# Side-chain changes in a minibinder against a Clostridium perfringens protein

The target was the probable molybdenum cofactor guanylyltransferase of Clostridium perfringens.

Target sequence: MIKKSAAILAGGKSSRMNYRNKAFLKYEEDYFIERIIKALEDYEEIIIISNNPGEYKEFGLKVFKDIYPGQGPLSGIHSALNHIKNDYCLVVACDMPFINKDVVNYLGNIKEDYEILIPKFQERLQPLCAIYKKSCKDIMEKELINNSNKLIKTCFKFSMKVVEEFPFIEKVHKKEIKNFYNINTVDEYEDLIKKKEI

Starting binder, the first template: MSKAARDDRRAYQLIYQIIRILMGMMGLDPDENPDTVFAIFDRLQKLNVPEVEALLAEAKAAQ

Predicted structure:
């Protein structure tokens, strides 16, 4: 059991794809959110951040709304950090259906000498699959109150530790690629399900 | 907060200033181009505070 919380960001415009909630798209008979919840099962606590909490009743998880709504992913991260019971929270976007238990457990076991733990994959940092210390909420709240709602700018106000290597999957390039896949467009989703169903 | 964590915060705040200057010279908004922000950060993240301070001074002079 990893003694950290995990929060699934299921609100805001990025959680939608042409009027469809991405959390409830399916791959291999499972909703995206079901796949994500399963990958997070070794985390001590899993919460959902959504402004439509009734949609998630069947999962038996606590659901919280944004405290300062309408300000992008920073609103969701801030809400998560205010509601978790642990000192650290893995925050994951709901559009990563291939999130991998081995990857998120590896991240959760890294020494806690950071305020933000952020993976790097294929030259890109992944702030929406990253661990945030609960105390980050205080500066994030000031940014939200002042309508300075820029996630990237705000992250640079903290000590960040970059994770560049995943020893257990370094030799399995395809698995590492899939963990951080976002499904953002109808074409991407249709390509995904066509390959499976051929 | 540890000394290492405080040193990282300072370095990263200075790196972000460098990023804003460089991207401004390229006509790019950091808020609209997060992949570019992270690409520059990745190349600068291992610099120590004195190295970042020197680079920031150069970036300001080129501005």
């Amino acid at each position: 059991m990893i003694k950290k919380s995990a929060a699934i960001l299921a609100g805001g415009k990025s959680s939608r794809m042409n009027y469809r909630n991405k959390a409830f798209l399916k791959y291999e008979e499972d909703y995206f959110i079901e796949r994500i919840i399963k990958a997070l099962e070794d985390y001590e606590e899993i919460i959902i951040i959504s402004n439509n909490p009734g949609e998630y009743k069947e999962f038996g998880l606590k659901v919280f709304k944004d405290i300062y709504p309408g300000q992008g992913p920073l609103s969701g991260i801030h809400s998560a950090l205010n509601h978790i019971k642990n000192d650290y929270c893995l925050v994951v976007a709901c559009d990563m259906p291939f999130i991998n238990k081995d990857v998120v457990n590896y991240l959760g076991n890294i020494k806690e000498d950071y305020e933000i733990l952020i993976p790097k994959f294929q030259e890109r940092l992944q702030p929406l699959c990253a661990i945030y210390k609960k105390s980050c909420k205080d500066i994030m709240e000031k940014e939200l109150i002042n309508n300075s709602n820029k996630l990237i700018k705000t992250c640079f106000k903290f000590s960040m530790k970059v994770v560049e290597e995943f020893p257990f999957i370094e030799k399995v390039h395809k698995k590492e690629i899939k963990n951080f896949y976002n499904i953002n467009t109808v074409d991407e989703y249709e390509d995904l399900i066509k390959k499976k169903e051929i | 907060m540890s000394k290492a964590a405080r040193d990282d915060r300072r370095a990263y705040q200075l790196i972000y200033q460098i990023i804003r200057i460089l991207m401004g010279m390229m006509g790019l908004d950091p808020d609209e181009n997060p992949d570019t922000v992270f690409a520059i950060f990745d190349r600068l993240q291992k610099l120590n505070v004195p190295e970042v301070e020197a680079l920031l001074a150069e970036a300001k002079a080129a501005q």

Every structure and effect described here came from a model that predicts and rates the interface; nothing was measured.

Round 1. Histidine went in place of Asp42, a residue on the binder's second helix that formed a salt bridge with target Lys120 but lay near the target's acidic Glu123 and Glu164. The predicted verdict was inconsequential, and the template stayed. His42 could not be placed reliably, so I can only guess that relief from repulsion offset the loss of an ion pair.

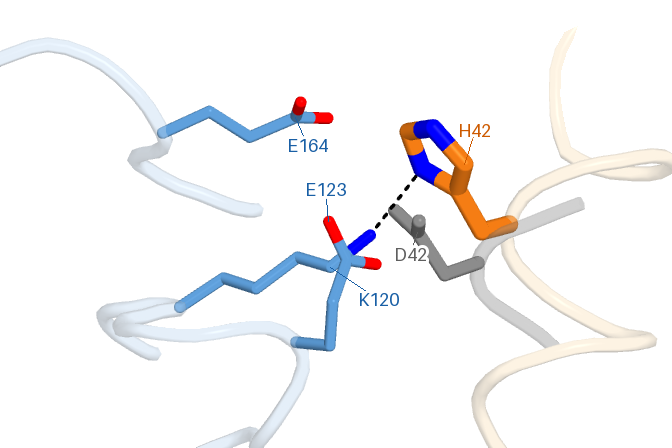
Histidine (orange) in place of binder Asp42 (gray), with target Lys120, Glu123 and Glu164 (blue). Dashes in these pictures mark polar contacts in a single prediction; the text follows the consensus of the predictions, so the two can differ.

Round 2. Tyrosine went in place of Arg9, which reached from the binder's first helix to pair with target Glu115 and lean on Phe158. Computed against the template, the outcome was negative for binding, and the change was dropped. The tyrosine's position was uncertain, but a neutral ring presumably could not replace the salt bridge.

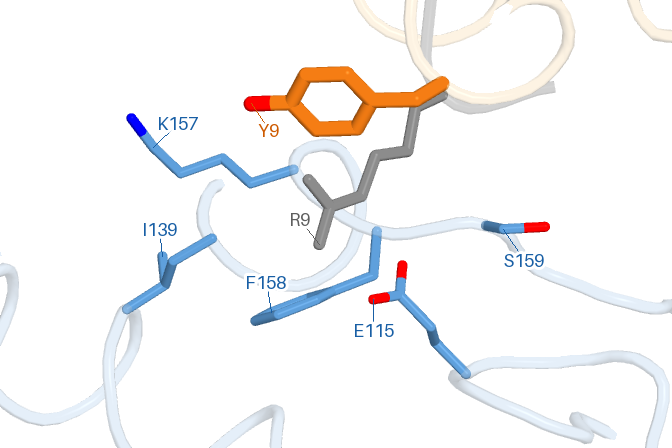
Tyrosine in place of binder Arg9, with target Glu115, Lys157, Phe158 and Ser159.

Round 3. Glutamate went in place of binder Asp42, the partner of target Lys120. As I read the prediction, this was a non-event for binding, and the template stood. Glu42 kept the salt bridge and reached target Leu125 and Val162, but it remained near Glu164, and binder Phe41 lost touch with target Leu125. The gains and losses may have cancelled.

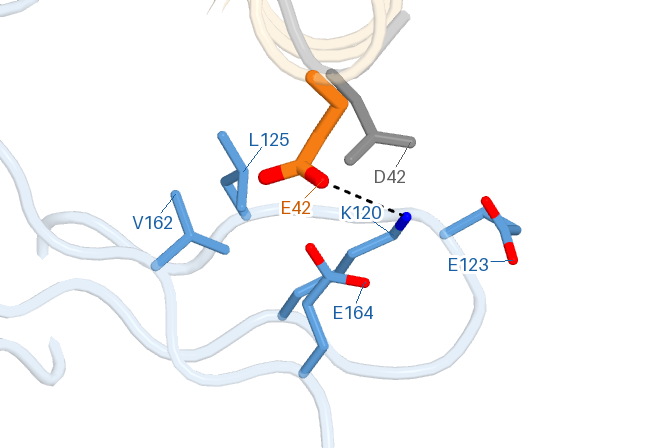
Glutamate in place of binder Asp42, with target Lys120, Glu123, Leu125, Val162 and Glu164.

Round 4. The binder took asparagine in place of Asp42, still paired with target Lys120, and glutamate in place of Gln45, which rested on target Val162. This form was predicted to perform far better than the template and replaced it. Asn42 hydrogen-bonded to target Lys120 and Glu123, including the latter's backbone, while Glu45 took over the salt bridge to Lys120, albeit near target Glu164. Moving the charge one helical turn plausibly turned Glu123 from a repulsive neighbour into a partner, though neither change can be credited alone.

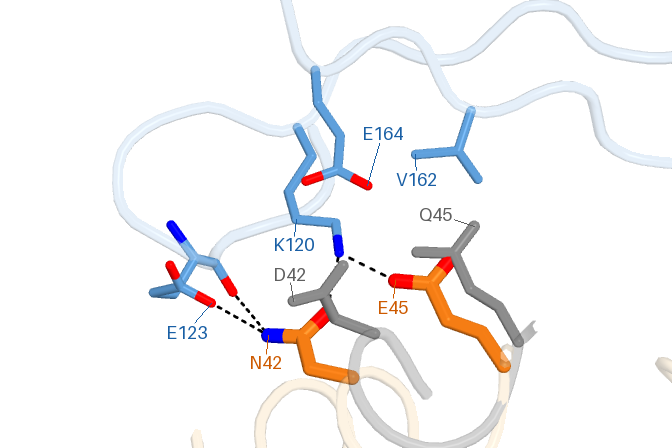
Asparagine and glutamate in place of binder Asp42 and Gln45, with target Lys120, Glu123, Val162 and Glu164.

Round 5. Glutamate went in place of Arg20, on the binder's first helix, which had no consistent contact with the target. Relative to the template, the change was predicted to benefit binding, and it was carried forward. Glu20 formed a salt bridge with target Lys153, and binder Asp31 recovered one with target Lys150 that had lapsed in round 4. An acid probably suited this lysine-rich stretch better than another positive charge.

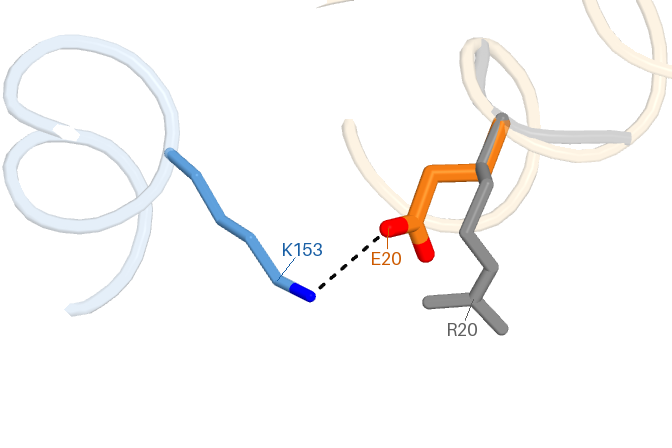
Glutamate in place of binder Arg20, with target Lys153.

Round 6. The binder took methionine in place of Tyr16, which lay against target Lys153 and Phe156, and leucine in place of Phe41, which touched target Leu125, Phe156 and Val162. The computed verdict was strongly detrimental, and neither was kept. Neither new side chain could be positioned with confidence. I suspect target Phe156 favored aromatic neighbours from the two helices, but the paired changes obscured each one's share.

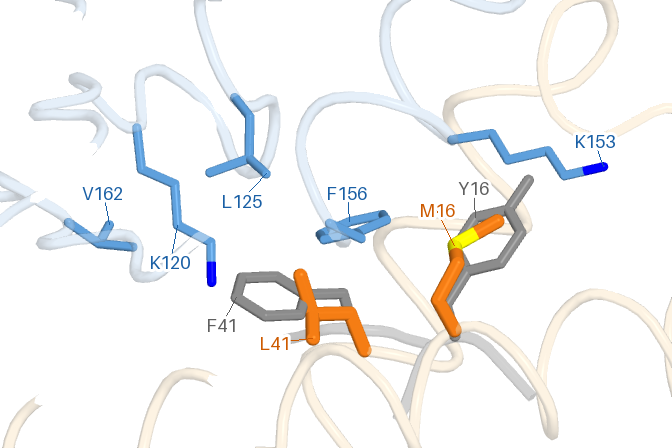
Methionine and leucine in place of binder Tyr16 and Phe41, with target Leu125, Lys153, Phe156 and Val162.

Round 7. On the binder's first helix, leucine went in place of Asp8, which touched target Ser159, and valine in place of Tyr12, which contacted target Phe156 and Met160 and hydrogen-bonded to the latter's backbone. The computed outcome was negative for binding, so the template stayed. Both new residues kept the same neighbours, but the tyrosine's hydrogen bond disappeared, as did salt bridges to target Lys150 and Arg124. Valine, small and poorly suited to helices, may have unsettled the fit, though leucine could also have contributed.

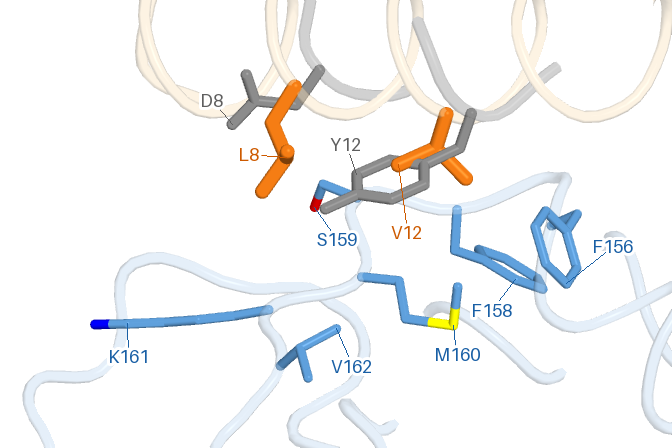
Leucine and valine in place of binder Asp8 and Tyr12, with target Phe156, Ser159 and Met160.

Round 8. Glutamate went in place of Pro34, which grazed target Ile152 from the binder's second helix. To my eye the prediction showed no real effect on binding, and proline stayed. Glu34 paired with target Arg124, and binder Lys3 with target Glu164, while binder Asp8 and Ile19 lost contacts. Since binder Asp35 already engaged that arginine, a second acid may have been redundant.

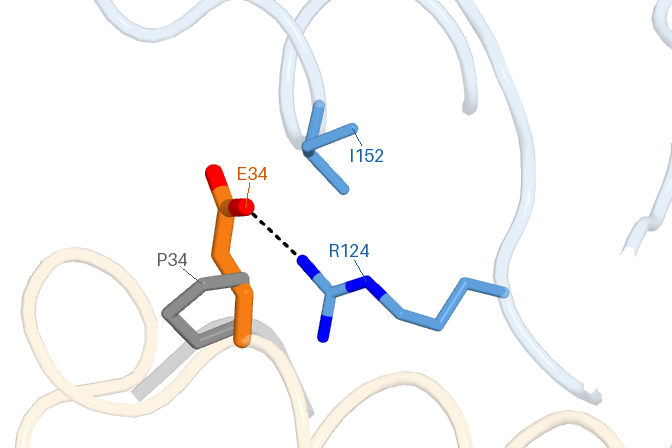
Glutamate in place of binder Pro34, with target Arg124 and Ile152.

Round 9. Arginine went in place of binder Asp8, whose only contact was target Ser159. The model judged it likely to benefit binding, and it joined the template. Arg8 hydrogen-bonded to target Ser159 and the backbones of Asp113 and Met160, and lay along Met160 and Lys161. Binder Ser2 also gained hydrogen bonds to target Asp113. Arginine's reach and multiple donors apparently outweighed the hydrogen bonds that binder Tyr12 and Gln13 gave up.

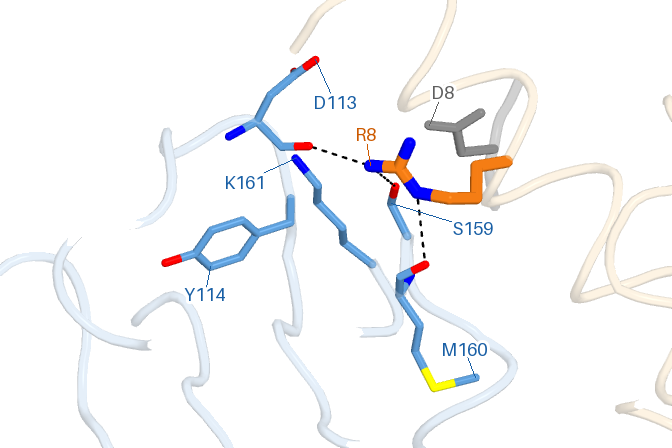
Arginine in place of binder Asp8, with target Asp113, Ser159, Met160 and Lys161.

Round 10. Tryptophan went in place of Ser2, which tied the binder's N-terminal loop to target Asp113. This form performed far worse than the template in the prediction and was discarded. Trp2 found no lasting partner, and binder Met1 and Ala5 lost target contacts despite gains further along the first helix. The bulky ring probably unseated the N-terminus.

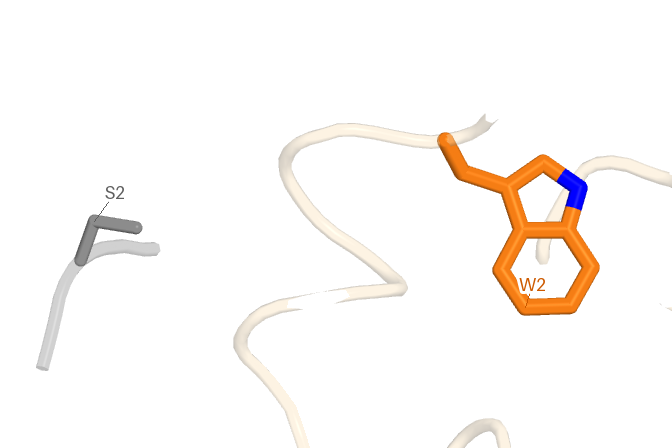
Tryptophan in place of binder Ser2, with the old binder overlaid on the new pose and no target residue near enough to draw.

Round 11. Glutamine went in place of Asp31, a binder loop residue salt-bridged to target Lys150. The modelled verdict was inconsequential, leaving the template unchanged. Gln31 still lay against that lysine and hydrogen-bonded to the backbone of target Asn149, perhaps a fair exchange for the ion pair.

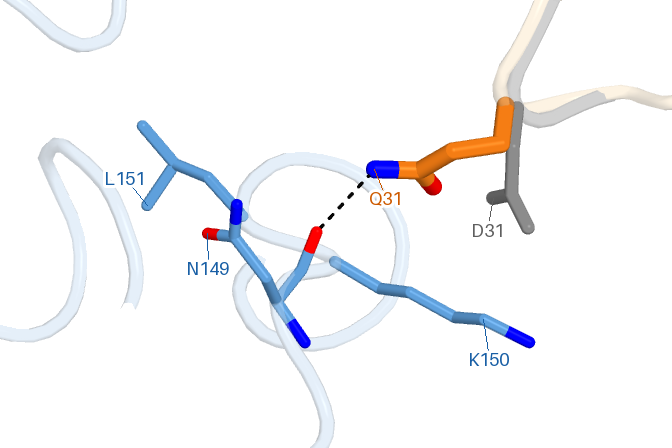
Glutamine in place of binder Asp31, with target Asn149, Lys150 and Leu151.

Round 12. The binder took tyrosine in place of Ser2, the partner of target Asp113, and serine in place of Arg9, which paired with target Glu115 and touched Phe158 and Ser159. Computed against the template, the outcome was sharply negative for binding, and both were dropped. Tyr2 made no stable contact, and Ser9 hydrogen-bonded to target Ser159 but left Glu115 without its salt bridge. Both losses probably mattered, given rounds 2 and 10.

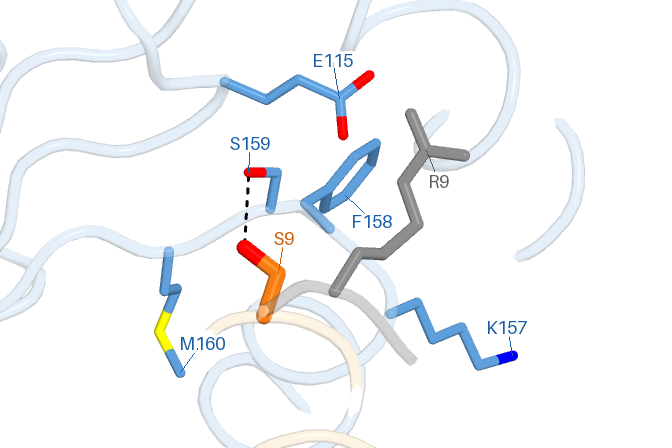
Serine in place of binder Arg9, with target Glu115, Phe158 and Ser159.

Round 13. The binder took serine in place of Ala11, a first-helix residue without a regular target partner, and glutamate in place of Pro34, which brushed target Ile152. As I see it, the pair was a predicted non-event for binding, and neither was retained. Ser11 stayed unengaged, while Glu34 again paired with target Arg124, reinforcing my impression that another acid there added little.

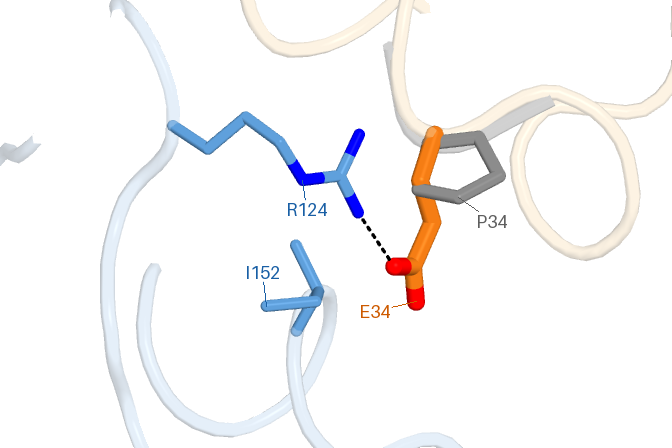
Glutamate in place of binder Pro34, with target Arg124 and Ile152.

Round 14. Valine went in place of binder Arg8, which hydrogen-bonded to target Asp113, Ser159 and Met160, and methionine in place of binder Tyr16, which rested on target Lys153 and Phe156. The pair was predicted to be highly detrimental to binding, and the template stood. Met16 kept the tyrosine's neighbours, whereas Val8 touched only target Ser159, and binder Ser2 lost its hold on target Asp113. The lost hydrogen bonds seemed the likelier cause, although methionine was never tested alone.

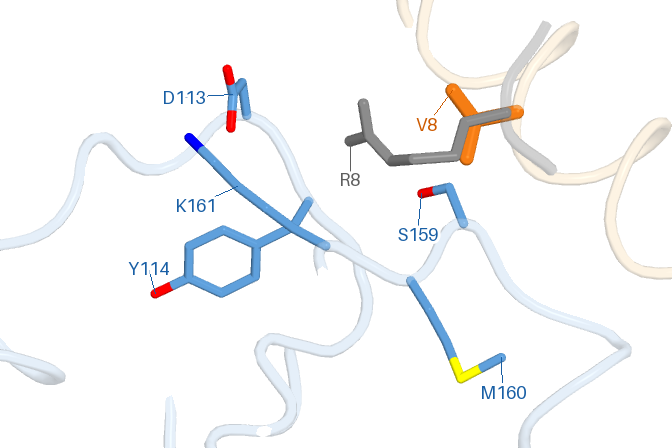
Valine in place of binder Arg8, with target Asp113, Ser159, Met160 and Lys161.

Round 15. Isoleucine went in place of binder Phe41, which spanned target Leu125, Phe156 and Val162. Against the target, this form was predicted to perform far worse than the template, and it was set aside. Ile41 reached only Phe156 of the three, and the distant binder Ser2 lost its hydrogen bonds. Hydrophobicity alone apparently could not replace the breadth of the ring, consistent with round 6.

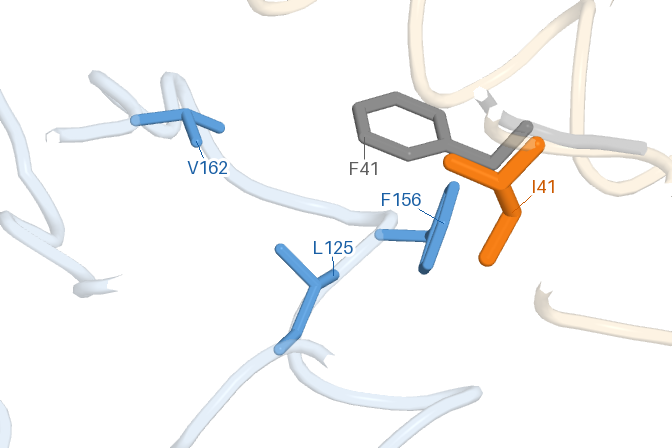
Isoleucine in place of binder Phe41, with target Leu125, Phe156 and Val162.

The best design was the template from round 9, carrying Arg8, Glu20, Asn42 and Glu45. Its interface was modelled with confidence, and its predicted binding was far better than that of the starting binder.

Final sequence: MSKAARDRRRAYQLIYQIIEILMGMMGLDPDENPDTVFAIFNRLEKLNVPEVEALLAEAKAAQ

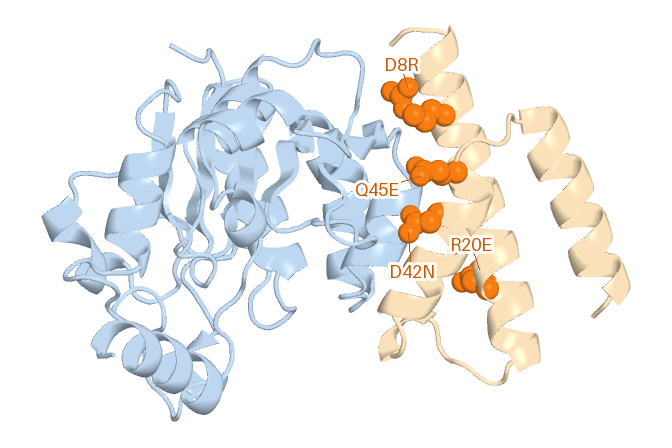
The final complex, with the target pale blue, the binder pale orange and side chains that differ from the start as orange spheres.

For this target, the predictions favored an aromatic centre: binder Phe41 across target Leu125, Phe156 and Val162, and probably binder Tyr12 and Tyr16, which were changed only alongside other residues. Binder Phe38 covered target Leu125 and Ile152 but was never varied. Around that centre they favored polar side chains matched to their partners: a small hydrogen-bonding Ser2 for target Asp113, a long Arg8 for the target backbone, a basic Arg9 for target Glu115, an acidic Glu20 for target Lys153, and neutral Asn42 together with acidic Glu45 by target Lys120 and Glu123. They disfavored bulky rings at binder position 2, loss of the arginine at 9, and smaller aliphatic residues at 41, while the changes tried at 31 and 34 made little difference.